# Mutating a minibinder against UPF0149 protein NT01EI_3357

A polar asparagine stands beside a patch of leucines on the surface of the target, the bacterial UPF0149 protein NT01EI_3357. The site is mostly helical and also includes several acidic residues. All structures and changes in binding described here come from computation, not from measurement.

Target sequence: MSTENSPTDYATLTQVLQQQGVALTAAEMHGLLSGLLCGGNRDDSWLTLVHDLTNEGMAFSQHLSQPLQVLYGQTRSALEGGEFAFQLLLPGEDDASVFARADALAGWVNHFLLGLGMMQTKLGQVKGDVGESIDDLRNIAQLGYDEDEDQETLAHSLEEVAEYVRMAAMLCHGEFSCSGGPASDTPRLH

Starting binder, 66 residues: MAALAAILRYLRDVWGVEFDFDPDEDEFTEESYEEVRRAARRLRGRGAESTLASFDRAVEYWRRSR

A model of the two together, with the target as the first chain:
């Protein structure tokens, strides 16, 4: 490990994914990991699930598995932290067109729903605000845009949708993740 | 095979792909694969393409494992 744990950089992770032959973008990978976490994953099985889903069951080299372990841990900590800690991993405004950023957001949501569904097998039966949020995420995963659309208008819409996605993910995390450790079912002397 | 079942549920529940087998209970076959791909032929966009690519990768894993 290097001397410091930095926030995961989109361009760096994208480069590693490409070099290792993994077809997911960094946004898609972060969406998948976030979906597993928000769906209730609490153990080390997430990496096996990612291998099965993205790499035909074969383990990644250490060059990819180490950054992914860091990203997973950072994402978990952010979801357990305060309201503003969790952020979507998306290409920056300076690094991508508004169209590429819209595609990345849709890809993030698509893989978020896939990861969520790996942990929650009956997503279609979820009710209330969580169920409504999942329905909205399904629509967002299928979003298209008109290339004739005003780019400034699209950029504003993208920011609003990304914030909704962030909030919906946190709502799912609160619904599906067990809080704390194993305390409720673990025998204990008081 | 947990990944294959999860992708099948996702295609059905999110993308509306219809098929007549139960991804959790029924044995997956080459006919199952063909049924899913036929039902999915009208899907469009990056999300659908990425999901179908993941499905094809999981099917290749299943083929190696049978």
């Amino acid at each position: 490990m290097s001397t410091e744990n930095s926030p995961t950089d989109y361009a760096t992770l994208t480069q590693v994914l490409q070099q290792q032959g993994v077809a997911l973008t960094a946004a898609e990978m972060h969406g998948l990991l976030s979906g597993l976490l928000c769906g209730g994953n609490r153990d080390d099985s997430w990496l096996t699930l990612v291998h099965d889903l993205t790499n035909e069951g074969m383990a990644f080299s250490q060059h990819l598995s180490q950054p992914l372990q860091v990203l997973y841990g950072q994402t978990r900590s952010a979801l357990e932290g305060g309201e503003f800690a969790f952020q979507l991993l998306l290409p920056g405004e300076d690094d991508a067109s508004v169209f590429a950023r819209a595609d990345a957001l849709a890809g993030w949501v698509n893989h978020f729903l896939l990861g969520l569904g790996m942990m929650q097998t009956k997503l279609g039966q979820v009710k209330g605000d969580v169920g409504e949020s999942i329905d909205d995420l399904r629509n967002i995963a299928q979003l298209g845009y008109d290339e004739d659309e005003d780019q400034e208008t699209l950029a504003h819409s993208l920011e609003e949708v990304a914030e909704y996605v962030r909030m919906a993910a946190m709502l799912c995390h609160g619904e599906f993740s067990c809080s704390g450790g194993p305390a409720s079912d673990t025998p204990r002397l008081h | 095979m947990a990944a294959l079942a999860a992708i099948l549920r996702y295609l059905r529940d999110v993308w509306g792909v219809e098929f007549d087998f139960d991804p959790d209970e029924d044995e997956f076959t080459e006919e199952s694969y063909e049924e899913v791909r036929r039902a999915a032929r009208r899907l469009r966009g990056r999300g659908a393409e990425s999901t179908l690519a993941s499905f094809d990768r999981a099917v290749e894993y299943w083929r190696r494992s049978r």

The binder meets the target with helices 1 and 3. On helix 1, Y10 and W15 hydrogen-bond to the target's asparagine, N110. On helix 3, Y61 and R64 reach the target loop around E56. Each mutant is made from the incumbent, the best design so far, and compared with it. Mutations always refer to the binder.

## 1. G47Q and A58V

Both mutations lie in helix 3, where G47 grazes target N110 and A58 has no lasting contact. The predicted effect is large and positive, and this mutant becomes the incumbent.

Q47 hydrogen-bonds to the backbone of target D103 and rests on A106, while V58 covers target L53. Binder I7 shifts from target L53 to L114, and binder Y61 gains a hydrogen bond to target D52. Both larger side chains probably fill unused space, but their contributions cannot be separated here.

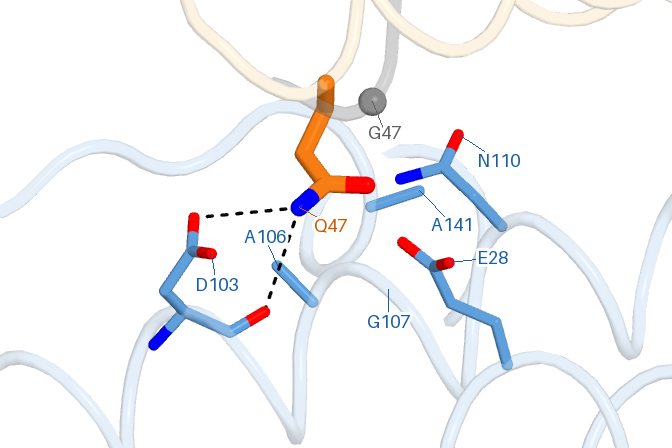
G47Q near target D103, A106 and N110, with the old side chain in gray, the new one in orange and target residues in blue. Each close-up shows one of several predicted models, with close polar atoms joined by dashes; some don't hold up in repeat predictions, and the text doesn't count them.

## 2. A2L and Y61I

A2, in the N-terminal loop, brushes target M118. Y61 hydrogen-bonds to target D52 and lies against D52, E56 and G57. The pair is predicted to be strongly deleterious.

L2 only skims target L49. I61 keeps the tyrosine's packing partners but has no polar group for D52, a plausible cause of the loss, though A2L may contribute.

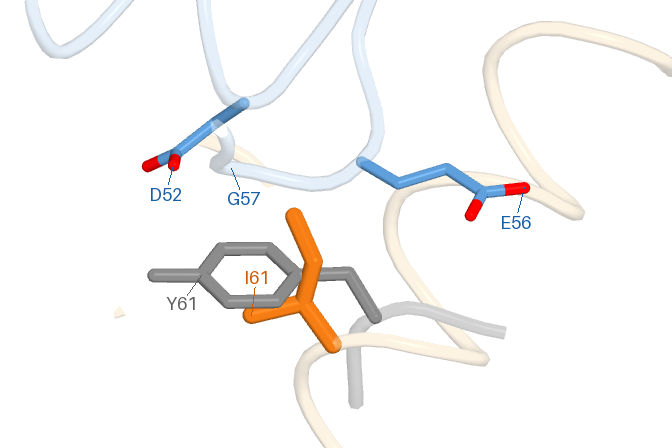
Y61I beside target D52, E56 and G57.

## 3. Y61E

Glutamate replaces the same tyrosine, the hydrogen-bond partner of target D52. This mutant is predicted to bind more weakly.

E61 packs in the same place but brings its negative charge close to that of D52, so repulsion probably replaces attraction. Binder Q47 also loses its bond to target D103.

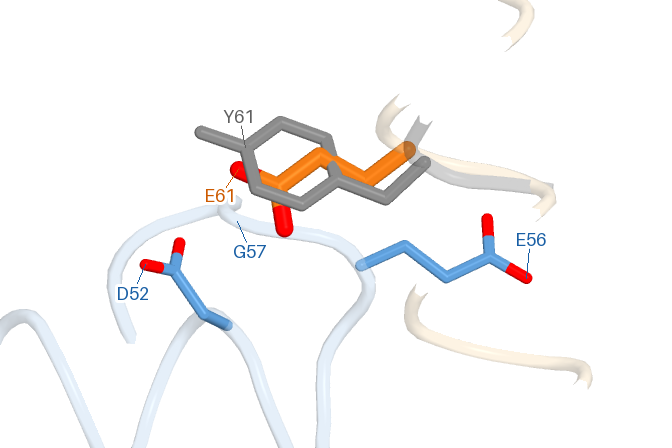
Y61E with target D52, E56 and G57.

## 4. R9T

In helix 1, R9 hydrogen-bonds to the backbone of target G117 and leans on T121. The mutation is predicted to be neutral and is not kept.

T9 gives up those contacts and scarcely reaches target R188, suggesting that the arginine contributes little here.

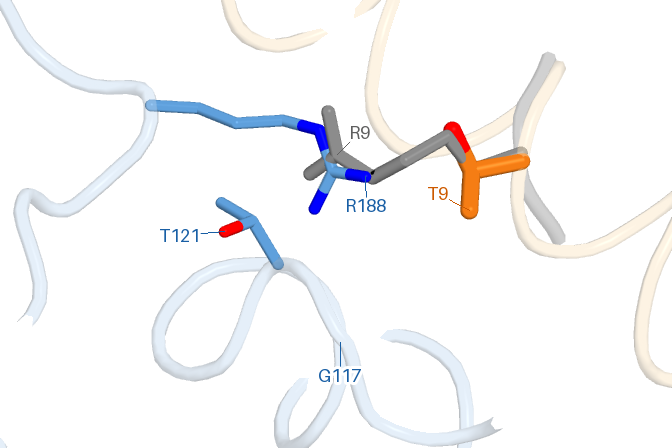
R9T near target G117, T121 and R188.

## 5. Y61H

Histidine takes the tyrosine's place against target D52, E56 and G57. The mutant roughly matches the incumbent in silico, and Y61 stays.

H61 preserves the packing and the D52 hydrogen bond, and also bonds to the backbone of target E56. A ring that can donate a hydrogen bond appears to be enough at this position.

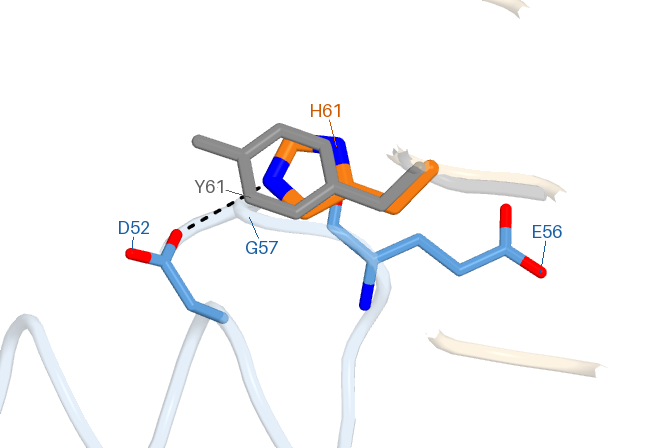
Y61H alongside target D52, E56 and G57.

## 6. W15F and Q47D

W15, in helix 1, rests on target Q142, while Q47 engages target A106 and the D103 backbone. Together the mutations are predicted to destabilize the complex.

The smaller F15 loses Q142 and only brushes target N110. D47 turns to hydrogen-bond with N110, probably because a short carboxylate cannot donate to a backbone carbonyl as glutamine can. Either loss could account for the result.

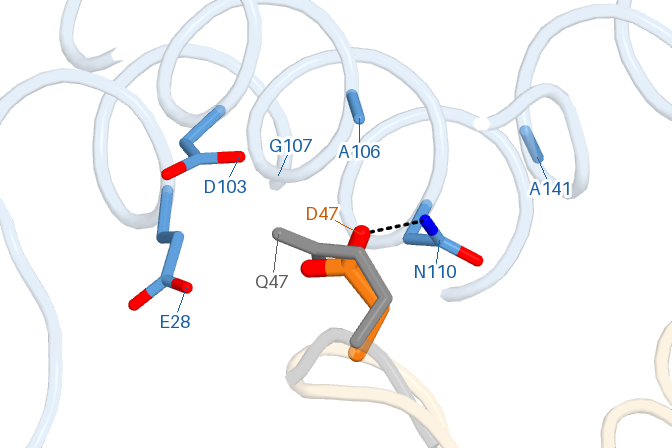
Q47D among target D103, A106 and N110.

## 7. Y10F and Q47M

Y10 hydrogen-bonds to target N110 and sits against N110, L113 and L114. Q47 bonds to the backbone of target D103. The mutant underperforms in silico by a wide margin.

F10 keeps the packing without the hydrogen bonding, and M47 finds no stable partner. The salt bridge from binder R46 to target D103 disappears, as does the bond from binder Y61 to target D52. These polar losses may explain the decline, but this mutant cannot assign it to either mutation.

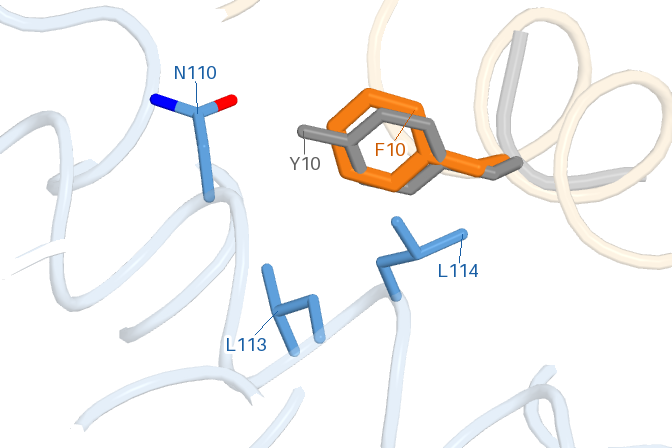
Y10F against target N110, L113 and L114.

## 8. A2I and R46I

A2 makes marginal contact with target M118, and R46, in helix 3, forms a salt bridge with target D103. The combination is predicted to be beneficial, and both mutations are carried forward.

I2 settles against target L49, while I46 hardly reaches D103. The new hydrophobic contact may outweigh the lost salt bridge, although neither mutation is tested alone.

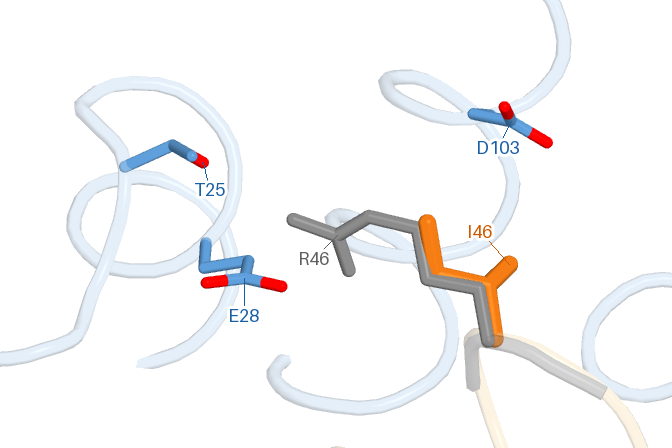
R46I near target T25, E28 and D103.

## 9. E60F

E60, in helix 3, lies just within reach of target E56. The predicted effect of phenylalanine here is strongly negative.

F60 packs against E56, but neighboring binder Y61 loses its hydrogen bond to target D52. The bulky ring may displace the tyrosine, trading a useful polar interaction for a poor match with an acidic side chain.

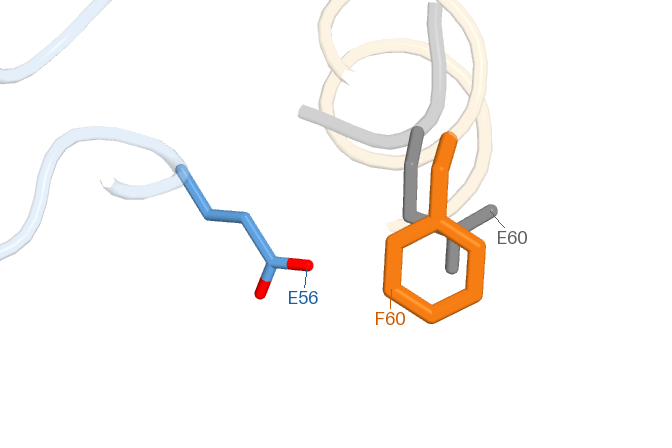
E60F beside target E56.

## 10. V58A

This reversion trims the valine that covers target L53 back to alanine. It is predicted to be deleterious, so V58 remains.

A58 has no sustained contact, and binder Y61 again loses its bond to target D52. Binder I7 picks up target L53, apparently without compensating. The result supports a role for valine in the first mutant's gain.

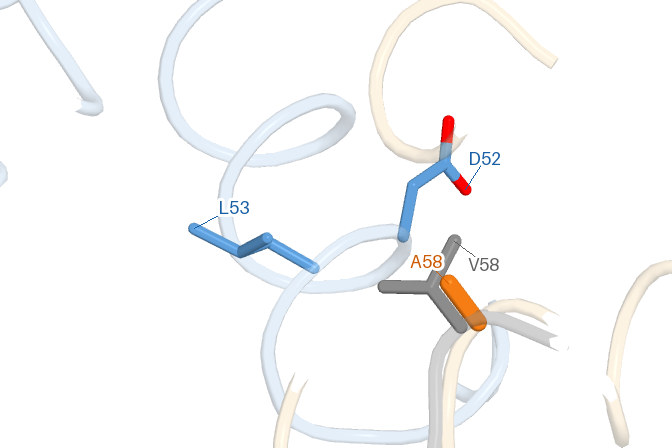
V58A with target D52 and L53.

## 11. V58K and Y61M

V58 contacts target L53, and Y61, one helical turn away, holds target D52, E56 and G57. The double mutant is predicted to bind much more weakly.

K58 still lies on L53 and bonds to its backbone, but M61 retains only E56. Binder I2 also leaves target L49. Losing D52 is a likely cost, and placing a charge against leucine may be another.

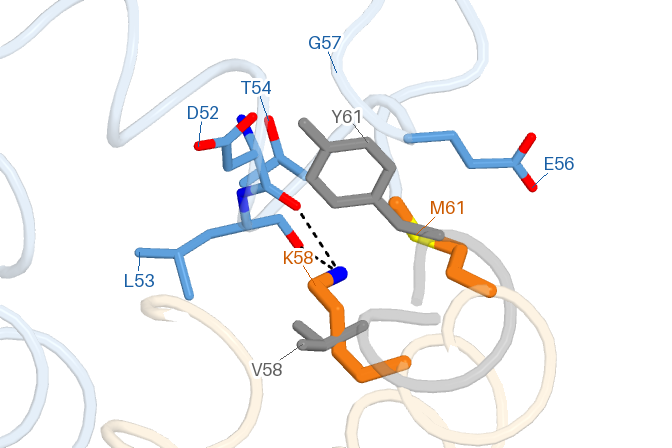
V58K and Y61M among target D52, L53, E56 and G57.

## 12. S54L

Binder S54, in helix 3, has no persistent contact with the target. Leucine leaves predicted binding essentially unchanged and is not adopted.

L54 meets target L53, and binder R57 gains a salt bridge with target E56 and a bond to the backbone of target G21. The contacts do not explain why these additions bring no advantage.

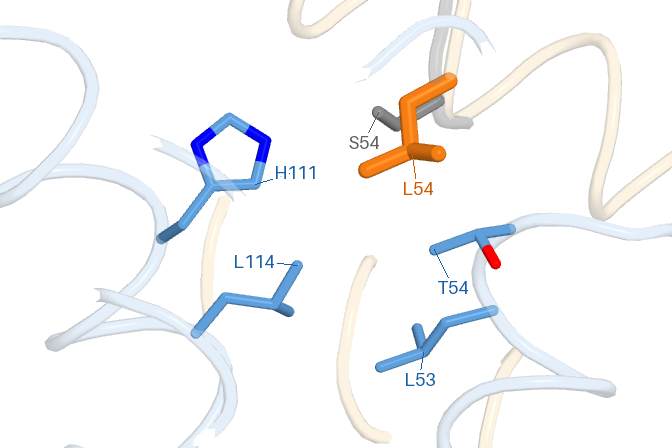
S54L near target L53, T54, H111 and L114.

## 13. I7V

I7, in helix 1, lies against target L114. Shortening it to valine is predicted to be neutral, and the incumbent stands.

V7 only grazes target L53 and L114, so close packing here seems dispensable.

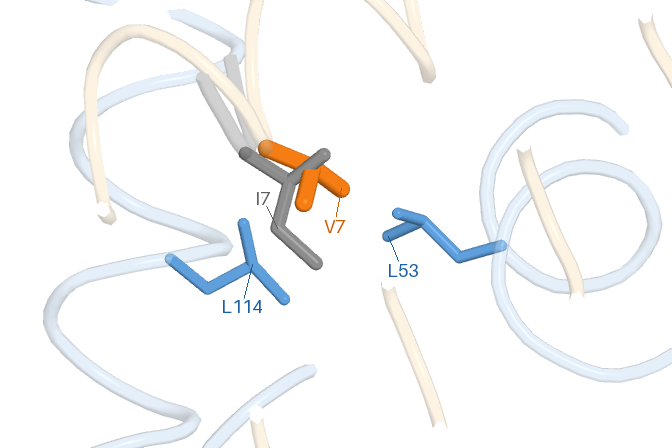
I7V with target L53 and L114.

## 14. I2E and I7K

I2 and I7 contact target L49 and L114, respectively. Replacing both with charged residues is predicted to destabilize the complex.

E2 moves to target M118, K7 stretches across target L53 and L114, and binder V58 loses its hold on L53. Charges are probably costly on this nonpolar surface, although the two mutations' effects are not separated.

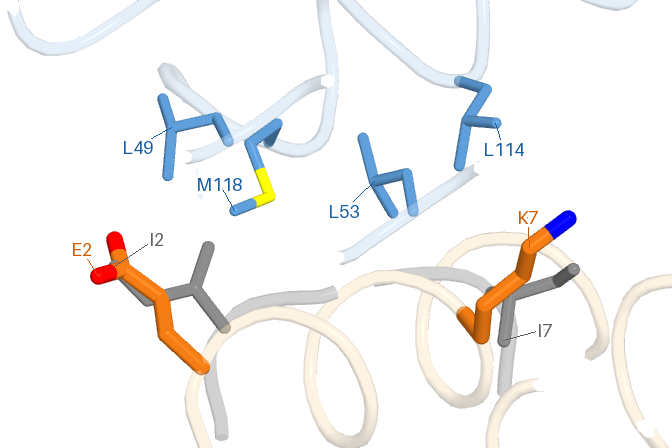
I2E and I7K among target L49, L53, L114 and M118.

## 15. E60V

Valine replaces the glutamate that skims target E56. The mutant performs about as well as the incumbent in silico and is set aside.

V60 packs against E56, as phenylalanine does, but leaves the bond between binder Y61 and target D52 intact. This suggests that the penalty for E60F comes from disturbing its neighbor rather than from removing the charge.

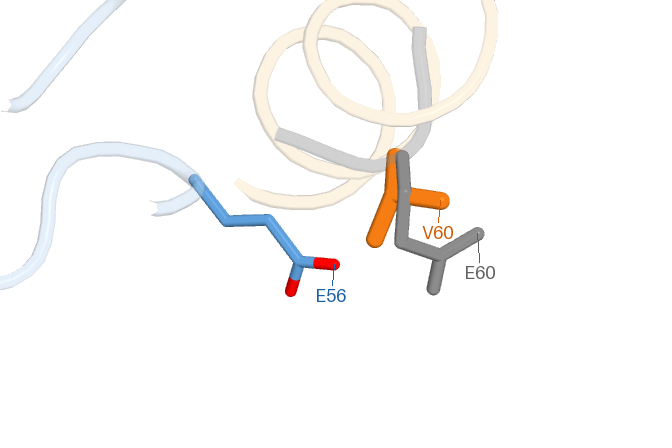
E60V next to target E56.

## 16. Y10F

This mutation alone removes the hydroxyl from Y10, which hydrogen-bonds to target N110 while its ring contacts N110, L113 and L114. The mutant is predicted to bind more tightly and becomes the incumbent.

F10 keeps the ring contacts. Target N110 gains a hydrogen bond with binder T51 and packing from binder W15, while binder I2 and I7 lose target L49 and L114. Removing the hydroxyl may allow a better fit around N110. The decline in mutant 7 now points toward Q47M, though the backgrounds differ.

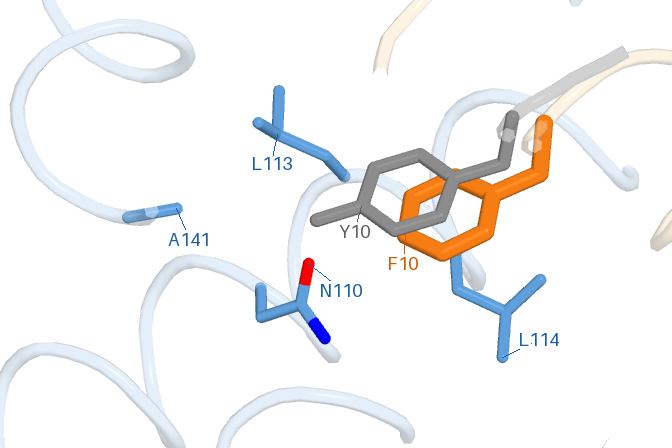
Y10F with target N110, L113, L114 and A141.

## 17. F10Q and T51V

F10 rests on target N110, L113 and L114, and T51, in helix 3, hydrogen-bonds to N110. The net predicted effect is negligible, so neither mutation is kept.

Q10 bonds to the backbone of target N110 and L114 while still touching both leucines. V51 makes no lasting contact, and binder I2 and I7 regain their packing. Gains and losses may cancel, and an aromatic ring appears not to be essential at position 10.

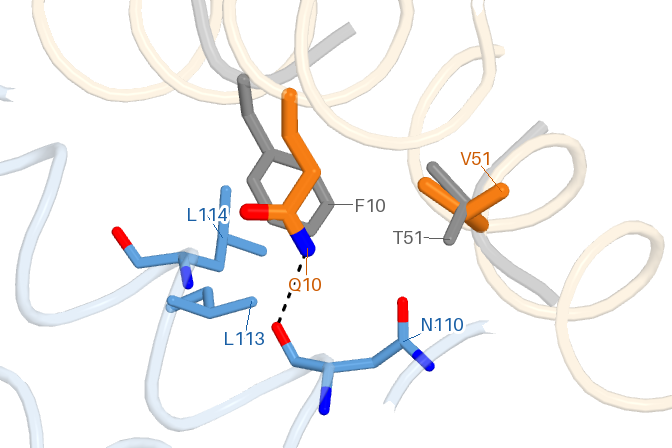
F10Q and T51V near target N110, L113 and L114.

## 18. R9S and R57N

R9 engages target G117 and T121, while binder R57, in helix 3, lightly brushes target A23, T54 and E56. The mutant underperforms in silico and is dropped.

S9 loses contact with the target. N57 hydrogen-bonds to the backbone of target L53, T54 and E56, yet binder Y61 loses its bond to target D52. Because R9T is predicted to be neutral, R57N is the likelier cause, but it is not isolated.

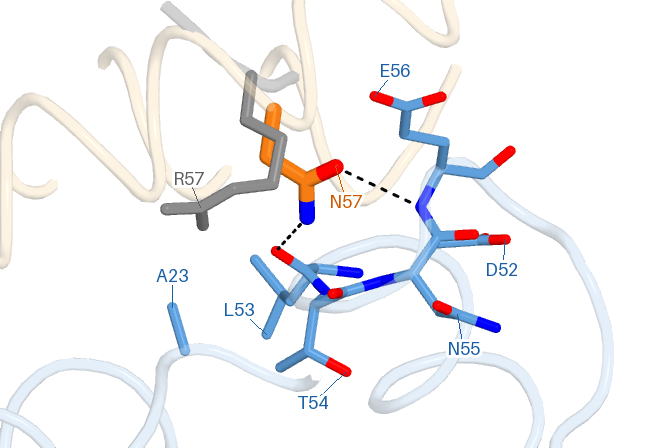
R57N beside target D52, L53, T54 and E56.

## The final design and what the predictions favor

Mutant 16 is the best design overall. It carries A2I, Y10F, R46I, G47Q and A58V, far outperforms the starting binder in silico, and has a confidently modelled interface.

Final sequence: MIALAAILRFLRDVWGVEFDFDPDEDEFTEESYEEVRRAARRLRGIQAESTLASFDRVVEYWRRSR

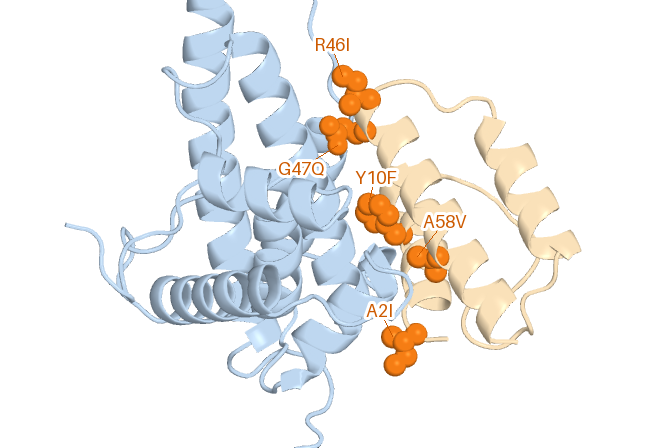
The final complex, with the target in pale blue, the binder in pale orange and side chains that differ from the start as orange spheres.

On binder helix 3, the predictions favor a hydrogen-bonding ring, tyrosine or histidine, at position 61 to meet target D52. Every mutant that loses this bond underperforms in silico, even when its mutations lie elsewhere. They also favor a nonpolar side chain such as valine at 58 to cover target L53. Glutamine at 47 appears well suited to the backbone of target D103, although it is only ever changed alongside another residue.

On helix 1, position 10 covers target N110, L113 and L114. Phenylalanine is preferred to tyrosine there, and glutamine is tolerated together with T51V. Binder W15 and T51 supply hydrogen bonds to target N110 in the final model. Valine at binder position 7, threonine at 9, leucine at 54 and valine at 60 make little predicted difference.

The predictions argue against an acidic residue at binder position 61, a bulky ring at 60 and alanine at 58. Paired mutations also cast doubt on aliphatic residues at 61 and on charges facing the target's leucines. Added contacts alone do not ensure a predicted gain, and none of those seen here makes up for losing the hydrogen bond to target D52.